Student: The target is a PilZ domain-containing protein from Thalassoglobus: MSSSSKSTSETSTPVCRRKGERSPLPVEVKILVAERAISGIVRDVTMDTKGGGHAIGISLMHFEPLSVDSEYVCQTVTQVKQLPGEFKVQVRWCRYFEDEAFVSGGIIQ

The starting minibinder is: QLSRSERRQILLNLYFSVREAISFARQGREEEYRRLLERLKRDPVAREFFRRYGPRFGFGGPPSPEGFPLDEFDRDFREFWRDYRRQ

Predicted structure:
């Protein structure tokens, strides 16, 4: 009988970190830049807080800079469940990594 | 004799593979992790990376739910890449 089912949650708003969980997801992609495609890889994704199975954030490695606040269409080379075969990324930051490689992070639209 | 482009591709492939191993370890996928590590141990460039940085990450040990620290790996791999490129 433990319908002490009235276990109402004490605090309706716990301390919120607002950070999505980063999951490594090494997937090769093509990033469409203007009228050409460049090669890249996904480094990790940020999944929906409730585990909806959809990525909402992403970070990439690629070999030329991308413009912050621009959107780029990406196409996965291999299907994975966390990403559609084609998706758009709005780039939020981009920085140099090494040897003409860049890393960027963004929001999947 | 390797071109700059070929060296870069080798390092990109290694970066991808080590992050794949980290992913398997964080998921508890022990057999896939072990197979990937055995492949990496046969690769001379991977062996040098693991000789230099592997003990910090516990590579070769059993998989862990906490996985390996991604930011520390990226920092160490960037340093390794820079040194490799300068050869």
């Amino acid at each position: 009988m433990s319908s002490s089912s009235k276990s109402t949650s004490e605090t309706s708003t716990p301390v919120c970190r607002r950070k999505g969980e980063r999951s490594p997801l090494p997937v090769e992609v093509k990033i469409l830049v203007a009228e050409r495609a460049i090669s890249g890889i996904v480094r990790d994704v940020t999944m929906d807080t409730k585990g909806g199975g959809h990525a909402i954030g992403i970070s990439l490695m690629h070999f030329e800079p991308l413009s912050v606040d621009s959107e780029y269409v990406c196409q996965t080379v291999t299907q994975v469940k966390q990403l559609p075969g084609e998706f758009k990324v709005q780039v939020r930051w981009c920085r140099y990594f090494e040897d003409e490689a860049f890393v960027s992070g963004g929001i999947i639209q | 004799q390797l071109s700059r482009s070929e060296r870069r591709q080798i390092l990109l492939n290694l970066y991808f593979s080590v992050r794949e191993a980290i992913s398997f370890a964080r998921q508890g996928r022990e057999e896939e992790y072990r197979r990937l590590l055995e492949r990496l141990k046969r690769d001379p460039v991977a062996r040098e990376f693991f000789r230099r940085y592997g003990p910090r990450f516990g590579f070769g040990g059993p998989p862990s739910p906490e996985g390996f620290p991604l930011d520390e790996f990226d920092r160490d791999f960037r340093e390794f890449w820079r040194d490799y490129r300068r050869q």

Tutor: All the structures and outcomes we discuss are predicted, and none is measured.

Student: What does p.Gln9Glu/p.Tyr15Ala do in the binder's first helix?

Tutor: It is predicted to be highly deleterious, with no reliable binding pose. Binder Tyr15 lies against target Ile41 and Met61 and hydrogen-bonds to Arg43, while Gln9 has no lasting contact. Removing the ring is the likelier cause, though the swaps come together.

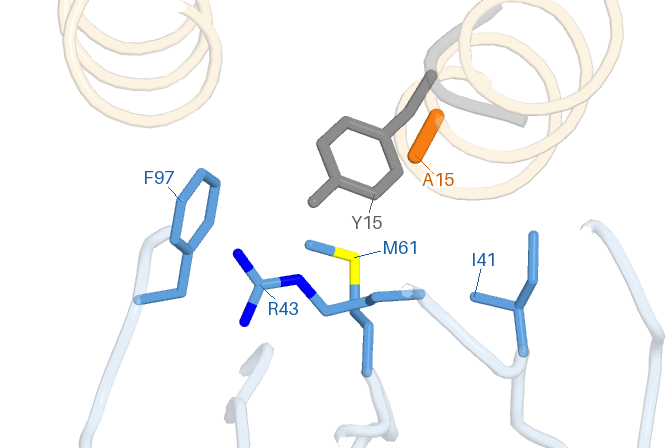
The p.Tyr15Ala swap beside target Ile41, Arg43 and Met61, with the old side chain gray, the new one orange and target residues blue. The close-ups each come from a single predicted structure, whose polar contacts are dashed; only those that persist from model to model count as bonds in the text.

Student: And p.Arg19Lys, in the same helix?

Tutor: Expect a weaker binder. Binder Arg19 forms a salt bridge with target Asp44 and rests against the like-charged Arg43. Lysine gives up both and touches target Pro24, which binder Ser23 stops contacting. Keeping the charge is apparently not enough.

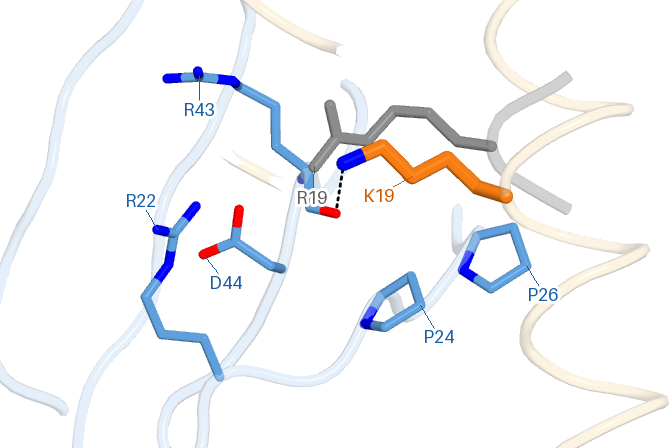
The p.Arg19Lys swap near target Pro24, Arg43 and Asp44.

Student: What about p.Arg19Glu/p.Ser23Phe?

Tutor: This is expected to hurt badly, and no convincing complex emerges. Glutamate might repel target Asp44, and phenylalanine might crowd target Pro24, whose backbone hydrogen-bonds to binder Ser23.

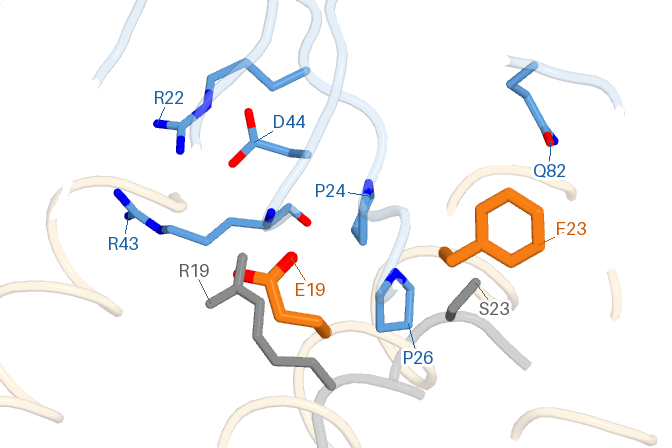
The p.Arg19Glu/p.Ser23Phe swaps near target Pro24, Arg43 and Asp44.

Student: How does p.Tyr15Ser/p.Leu70Met/p.Asp71Thr fare?

Tutor: It is predicted to bind far more weakly, with no dependable pose. The binder loses its Tyr15 ring again. In its fourth helix, Leu70 normally touches target Pro24 and Asp71 pairs with target Arg22, so the blame may be shared.

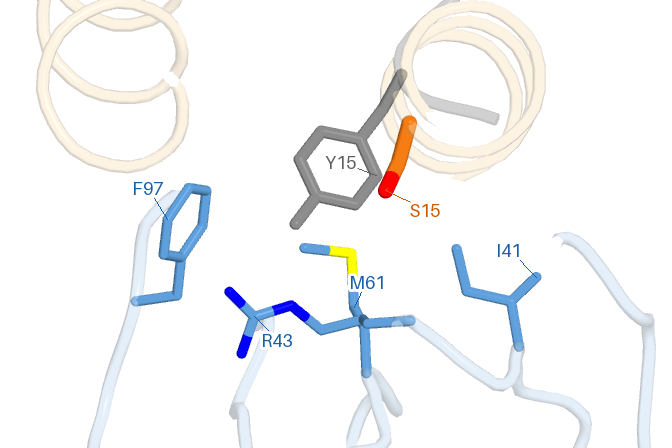
The p.Tyr15Ser swap beside target Ile41, Arg43 and Met61.

Student: And p.Phe16Leu/p.Arg78Tyr/p.Trp81Arg?

Tutor: The prediction is strongly deleterious, again without a trustworthy pose. Binder Phe16 covers target Pro26, Val27 and Ile41, Arg78 hydrogen-bonds to the target's Phe97 backbone, and Trp81 spans target Met61 and Phe97 through Asp99. Shedding two aromatic side chains plausibly costs too much packing.

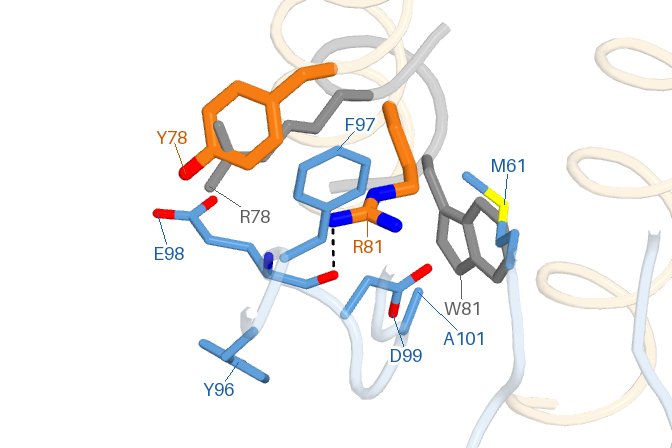
The p.Arg78Tyr/p.Trp81Arg swaps by target Met61, Phe97, Glu98 and Asp99.

Student: What happens with p.Phe16Tyr alone?

Tutor: It is predicted to be neutral, so the starting design remains our reference. The ring keeps its neighbours, and the tyrosine also hydrogen-bonds to the target's Pro26 backbone and reaches Glu28. That bond may merely repay the cost of taking a hydroxyl out of water.

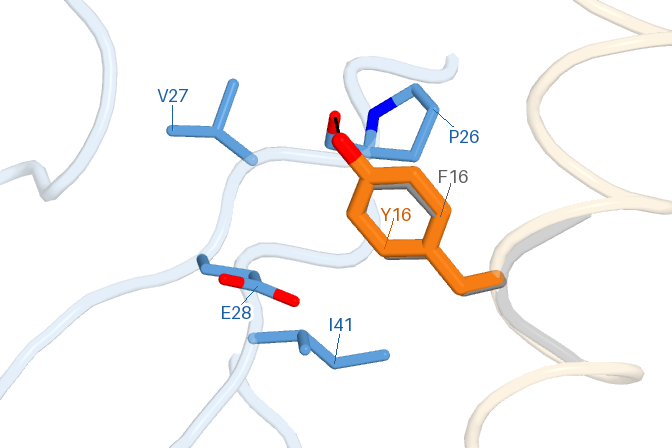
The p.Phe16Tyr swap against target Pro26, Val27, Glu28 and Ile41.

Student: How about p.Leu11Val/p.Ser23Ala, both in the first helix?

Tutor: This mutant is expected to be a stronger binder and becomes the reference. Binder Ala23 still sits against target Pro24, without serine's hydrogen bond, and position 11 makes no lasting contact either way. Alanine favors helices and suits a nonpolar proline ring, but neither swap can be credited separately.

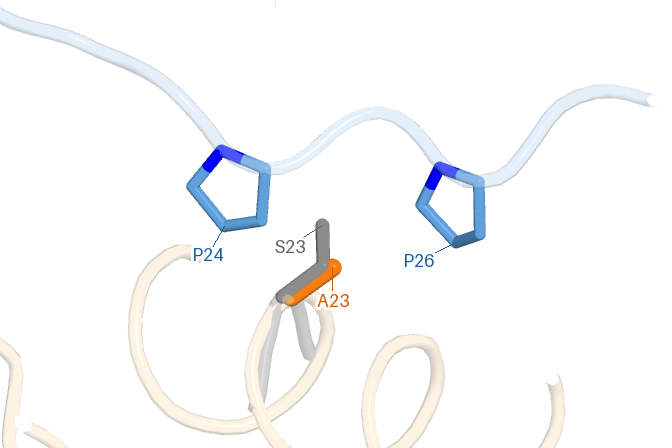
The p.Ser23Ala swap near target Pro24 and Pro26.

Student: What does p.Asp74Tyr/p.Arg82His do in the fourth helix?

Tutor: A large drop in binding is predicted, and the pose becomes uncertain. Binder Asp74 forms a salt bridge with target Arg43, as binder Arg82 does with target Glu98. The swaps remove both full charges, which may explain the loss.

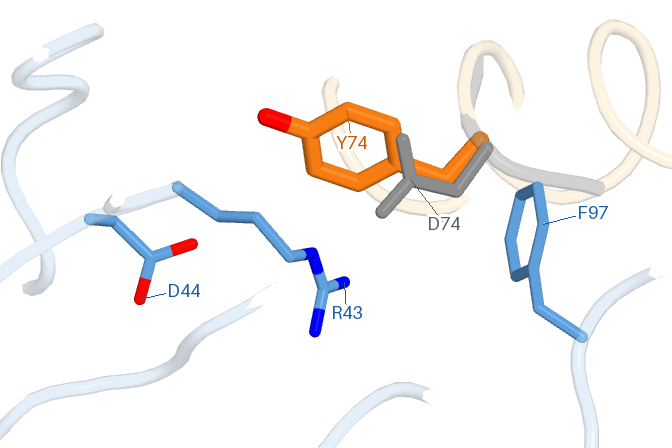
The p.Asp74Tyr swap, laid onto the reference pose, near target Arg43, Asp44 and Phe97.

Student: And p.Arg4Glu/p.Arg19Lys?

Tutor: It is expected to hurt severely, leaving no credible pose. Binder Arg4 pairs with target Asp99 and Glu100, which would probably repel a glutamate. Lys19 is already unfavorable alone, and the charge reversal likely compounds that.

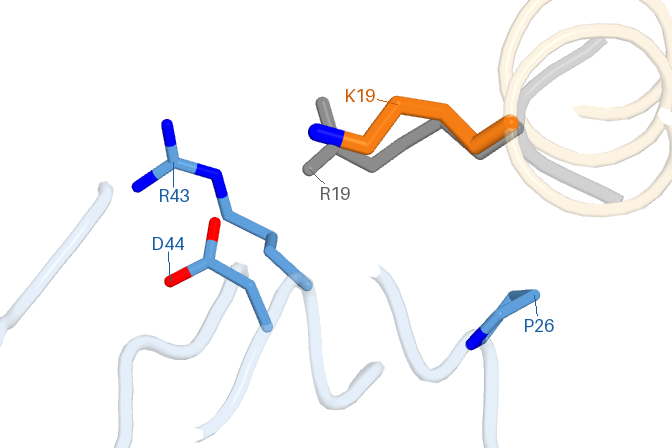
The p.Arg19Lys swap, laid onto the reference pose, near target Pro26, Arg43 and Asp44.

Student: What about p.Tyr15Lys by itself?

Tutor: A much weaker binder is expected, and it docks differently. Binder Tyr15 contacts target Arg43 and Met61, whereas lysine ends up against target Phe97, forming a salt bridge with Glu98. This lone swap suggests that the tyrosine helps set the binder's orientation.

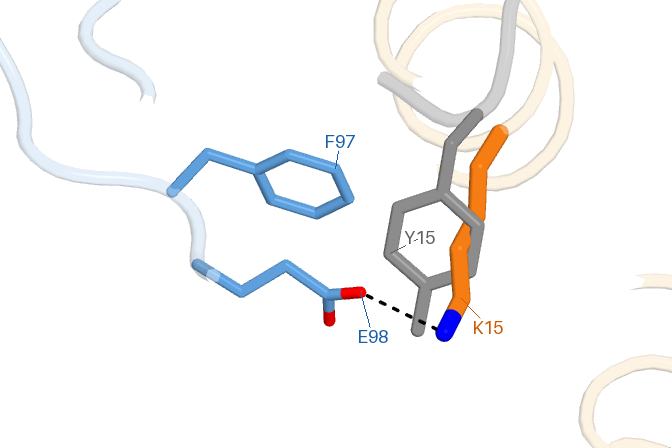
The p.Tyr15Lys swap by target Phe97 and Glu98, with the old binder laid onto the new pose.

Student: How does p.Arg19Tyr fare?

Tutor: It is predicted to be beneficial and becomes the reference. The binder gives up its salt bridge to target Asp44, but no longer holds a positive charge beside target Arg43. Its new ring lies against target Pro24, Pro26 and Arg43, so a flat, uncharged side chain seems to suit this surface better than arginine or lysine.

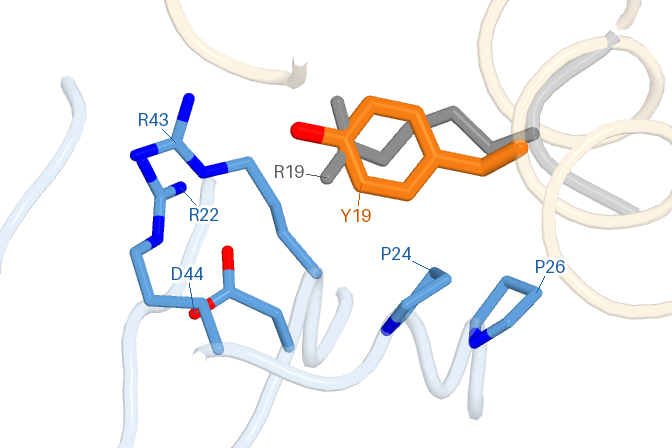
The p.Arg19Tyr swap among target Pro24, Pro26, Arg43 and Asp44.

Student: And p.Arg26Phe/p.Leu70Tyr/p.Arg85Asn?

Tutor: These are expected to hurt. Binder position 26 loses its hydrogen bond to the target's Arg22 backbone, and Tyr70 keeps target Arg22 but misses the Pro24 and Asp44 that leucine touches. Binder Asn85 trades a salt bridge with target Glu98 for a hydrogen bond to Asp99. Their separate effects are unknown.

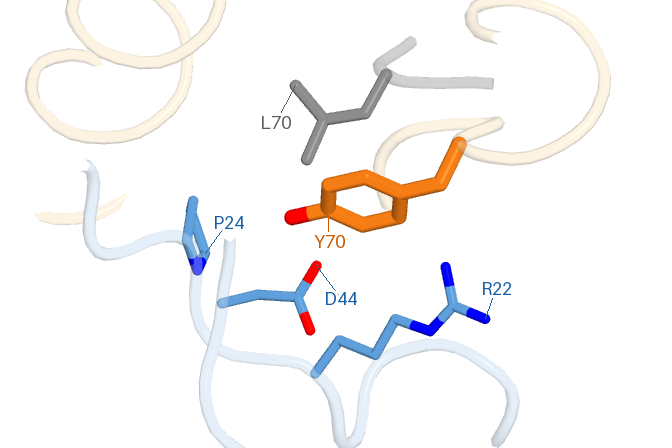
The p.Leu70Tyr swap near target Arg22, Pro24 and Asp44.

Student: What does p.Glu20Lys do in the first helix?

Tutor: The swap is predicted to be deleterious. Binder Glu20 rests on target Pro26, which lysine only grazes, and binder Arg4 loses its salt bridge to target Asp99. The poorer fit against the proline may contribute.

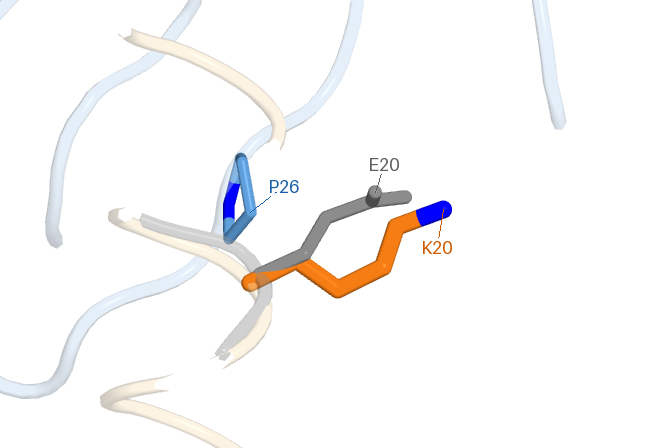
The p.Glu20Lys swap beside target Pro26.

Student: How about p.Phe16Leu/p.Arg78Met/p.Arg82Asn?

Tutor: Predicted binding is far weaker, with no reliable pose. The binder loses the ring over target Pro26 and Ile41, and the arginines that engage target Phe97 and Glu98. Retaining binder Trp81 this time is not enough, though no one swap can be blamed.

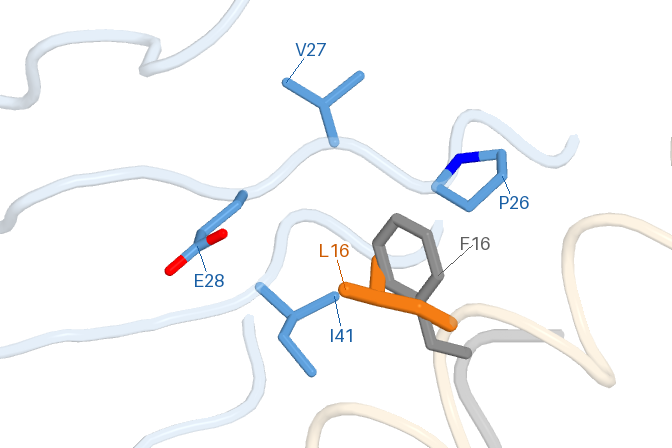
The p.Phe16Leu swap near target Pro26, Val27 and Ile41.

Student: And p.Arg7Lys/p.Glu20Gln/p.Arg85Ser?

Tutor: The mutant is expected to bind more strongly, making it the reference. Binder position 7 has no lasting contact before or after, Gln20 stays on target Pro26, and Ser85 drops the salt bridge to target Glu98 and only brushes Asp99. Binder Phe16 leaves target Val27 and reaches Arg43 and Met61. That repacking might help, but the contacts do not show which swap matters.

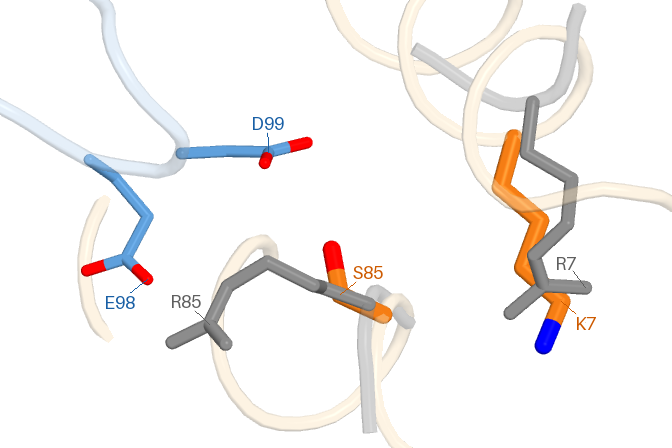
The p.Arg7Lys/p.Arg85Ser swaps, with target Glu98 and Asp99.

Student: What about p.Tyr15Thr/p.Phe16Tyr/p.Pro63Glu?

Tutor: It is predicted to be very deleterious, and the binder shifts. Its Thr15 touches target Ile41, Arg43 and Met61 but lacks tyrosine's hydrogen bond to Arg43, and its Tyr16 retains only target Pro26. Binder position 63, in a loop, makes no lasting contact either way. Since Tyr16 is neutral in an earlier design, losing Tyr15 is the leading suspect.

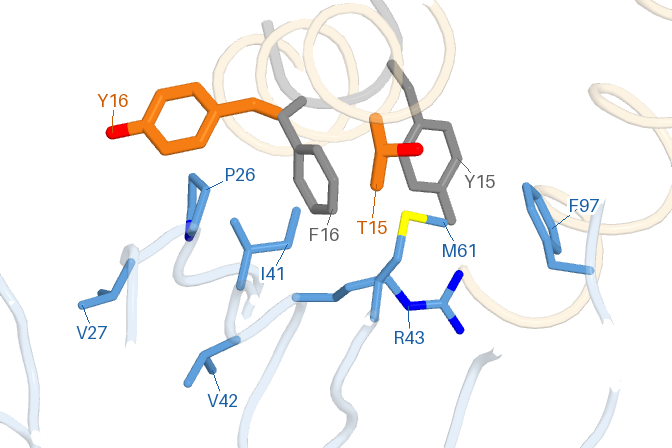
The p.Tyr15Thr/p.Phe16Tyr swaps near target Pro26, Ile41, Arg43 and Met61.

Student: What does p.Ile22Leu do in the first helix?

Tutor: It is expected to hurt. Both side chains touch target Pro24, but binder Phe16 withdraws from target Arg43 and Met61, and binder Arg26 loses its hydrogen bond to the Arg22 backbone on the target. The different branching may nudge the helix.

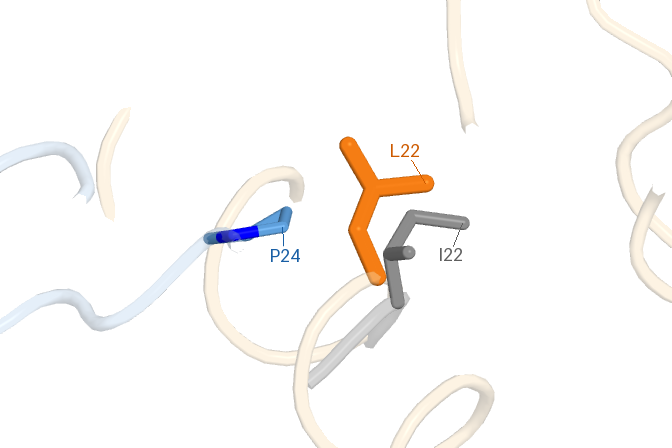
The p.Ile22Leu swap beside target Pro24.

Student: And p.Glu79Asp, in the fourth helix?

Tutor: A weaker binder is predicted. Neither side chain has a lasting target contact, yet binder Phe16 again leaves target Arg43 and Met61, and binder Arg4 lets go of target Asp99. The cause is unclear, though aspartate is generally less suited to helices.

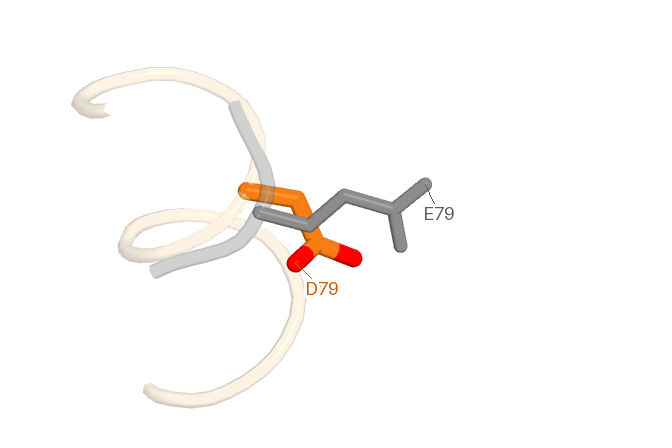
The p.Glu79Asp swap, with no target residue close enough to draw.

Student: Which design comes out best overall?

Tutor: The one carrying p.Arg7Lys/p.Leu11Val/p.Arg19Tyr/p.Glu20Gln/p.Ser23Ala/p.Arg85Ser. It has a confidently modelled interface and is predicted to bind far more strongly than the start. Its sequence is: QLSRSEKRQIVLNLYFSVYQAIAFARQGREEEYRRLLERLKRDPVAREFFRRYGPRFGFGGPPSPEGFPLDEFDRDFREFWRDYSRQ

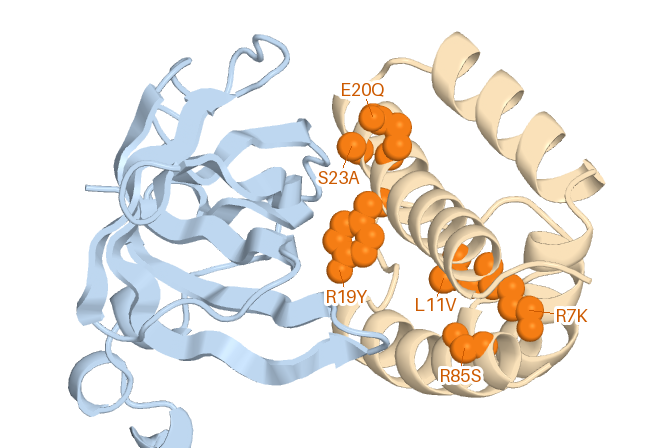
The final complex, with the target pale blue, the binder pale orange and side chains that differ from the start as orange spheres.

Student: So what does this target want from a binder?

Tutor: The predictions favor aromatic rings at binder positions 15, 16 and 19, covering the target's Pro24 and Pro26 loop and its strand residues Ile41, Arg43 and Met61. Tyrosine is preferred at 15 and 19, while 16 accepts phenylalanine or tyrosine. Beside the prolines, the binder does well with Gln20, Ile22 and a small Ala23.

On the binder's fourth helix, they favor keeping Leu70 against target Pro24, and Arg78 and Trp81 against target Phe97. Charges should complement the target, with binder Asp71 and Asp74 facing its Arg22 and Arg43, and binder Arg4 and Arg82 facing its Asp99 and Glu98. Support for these comes from combined swaps, and the salt bridges from binder positions 19 and 85 appear dispensable.

The predictions disfavor replacing binder Tyr15, putting lysine at 19 or 20, and probably placing an acid at 4. Even conservative swaps to Leu22 or Asp79 are expected to weaken binding.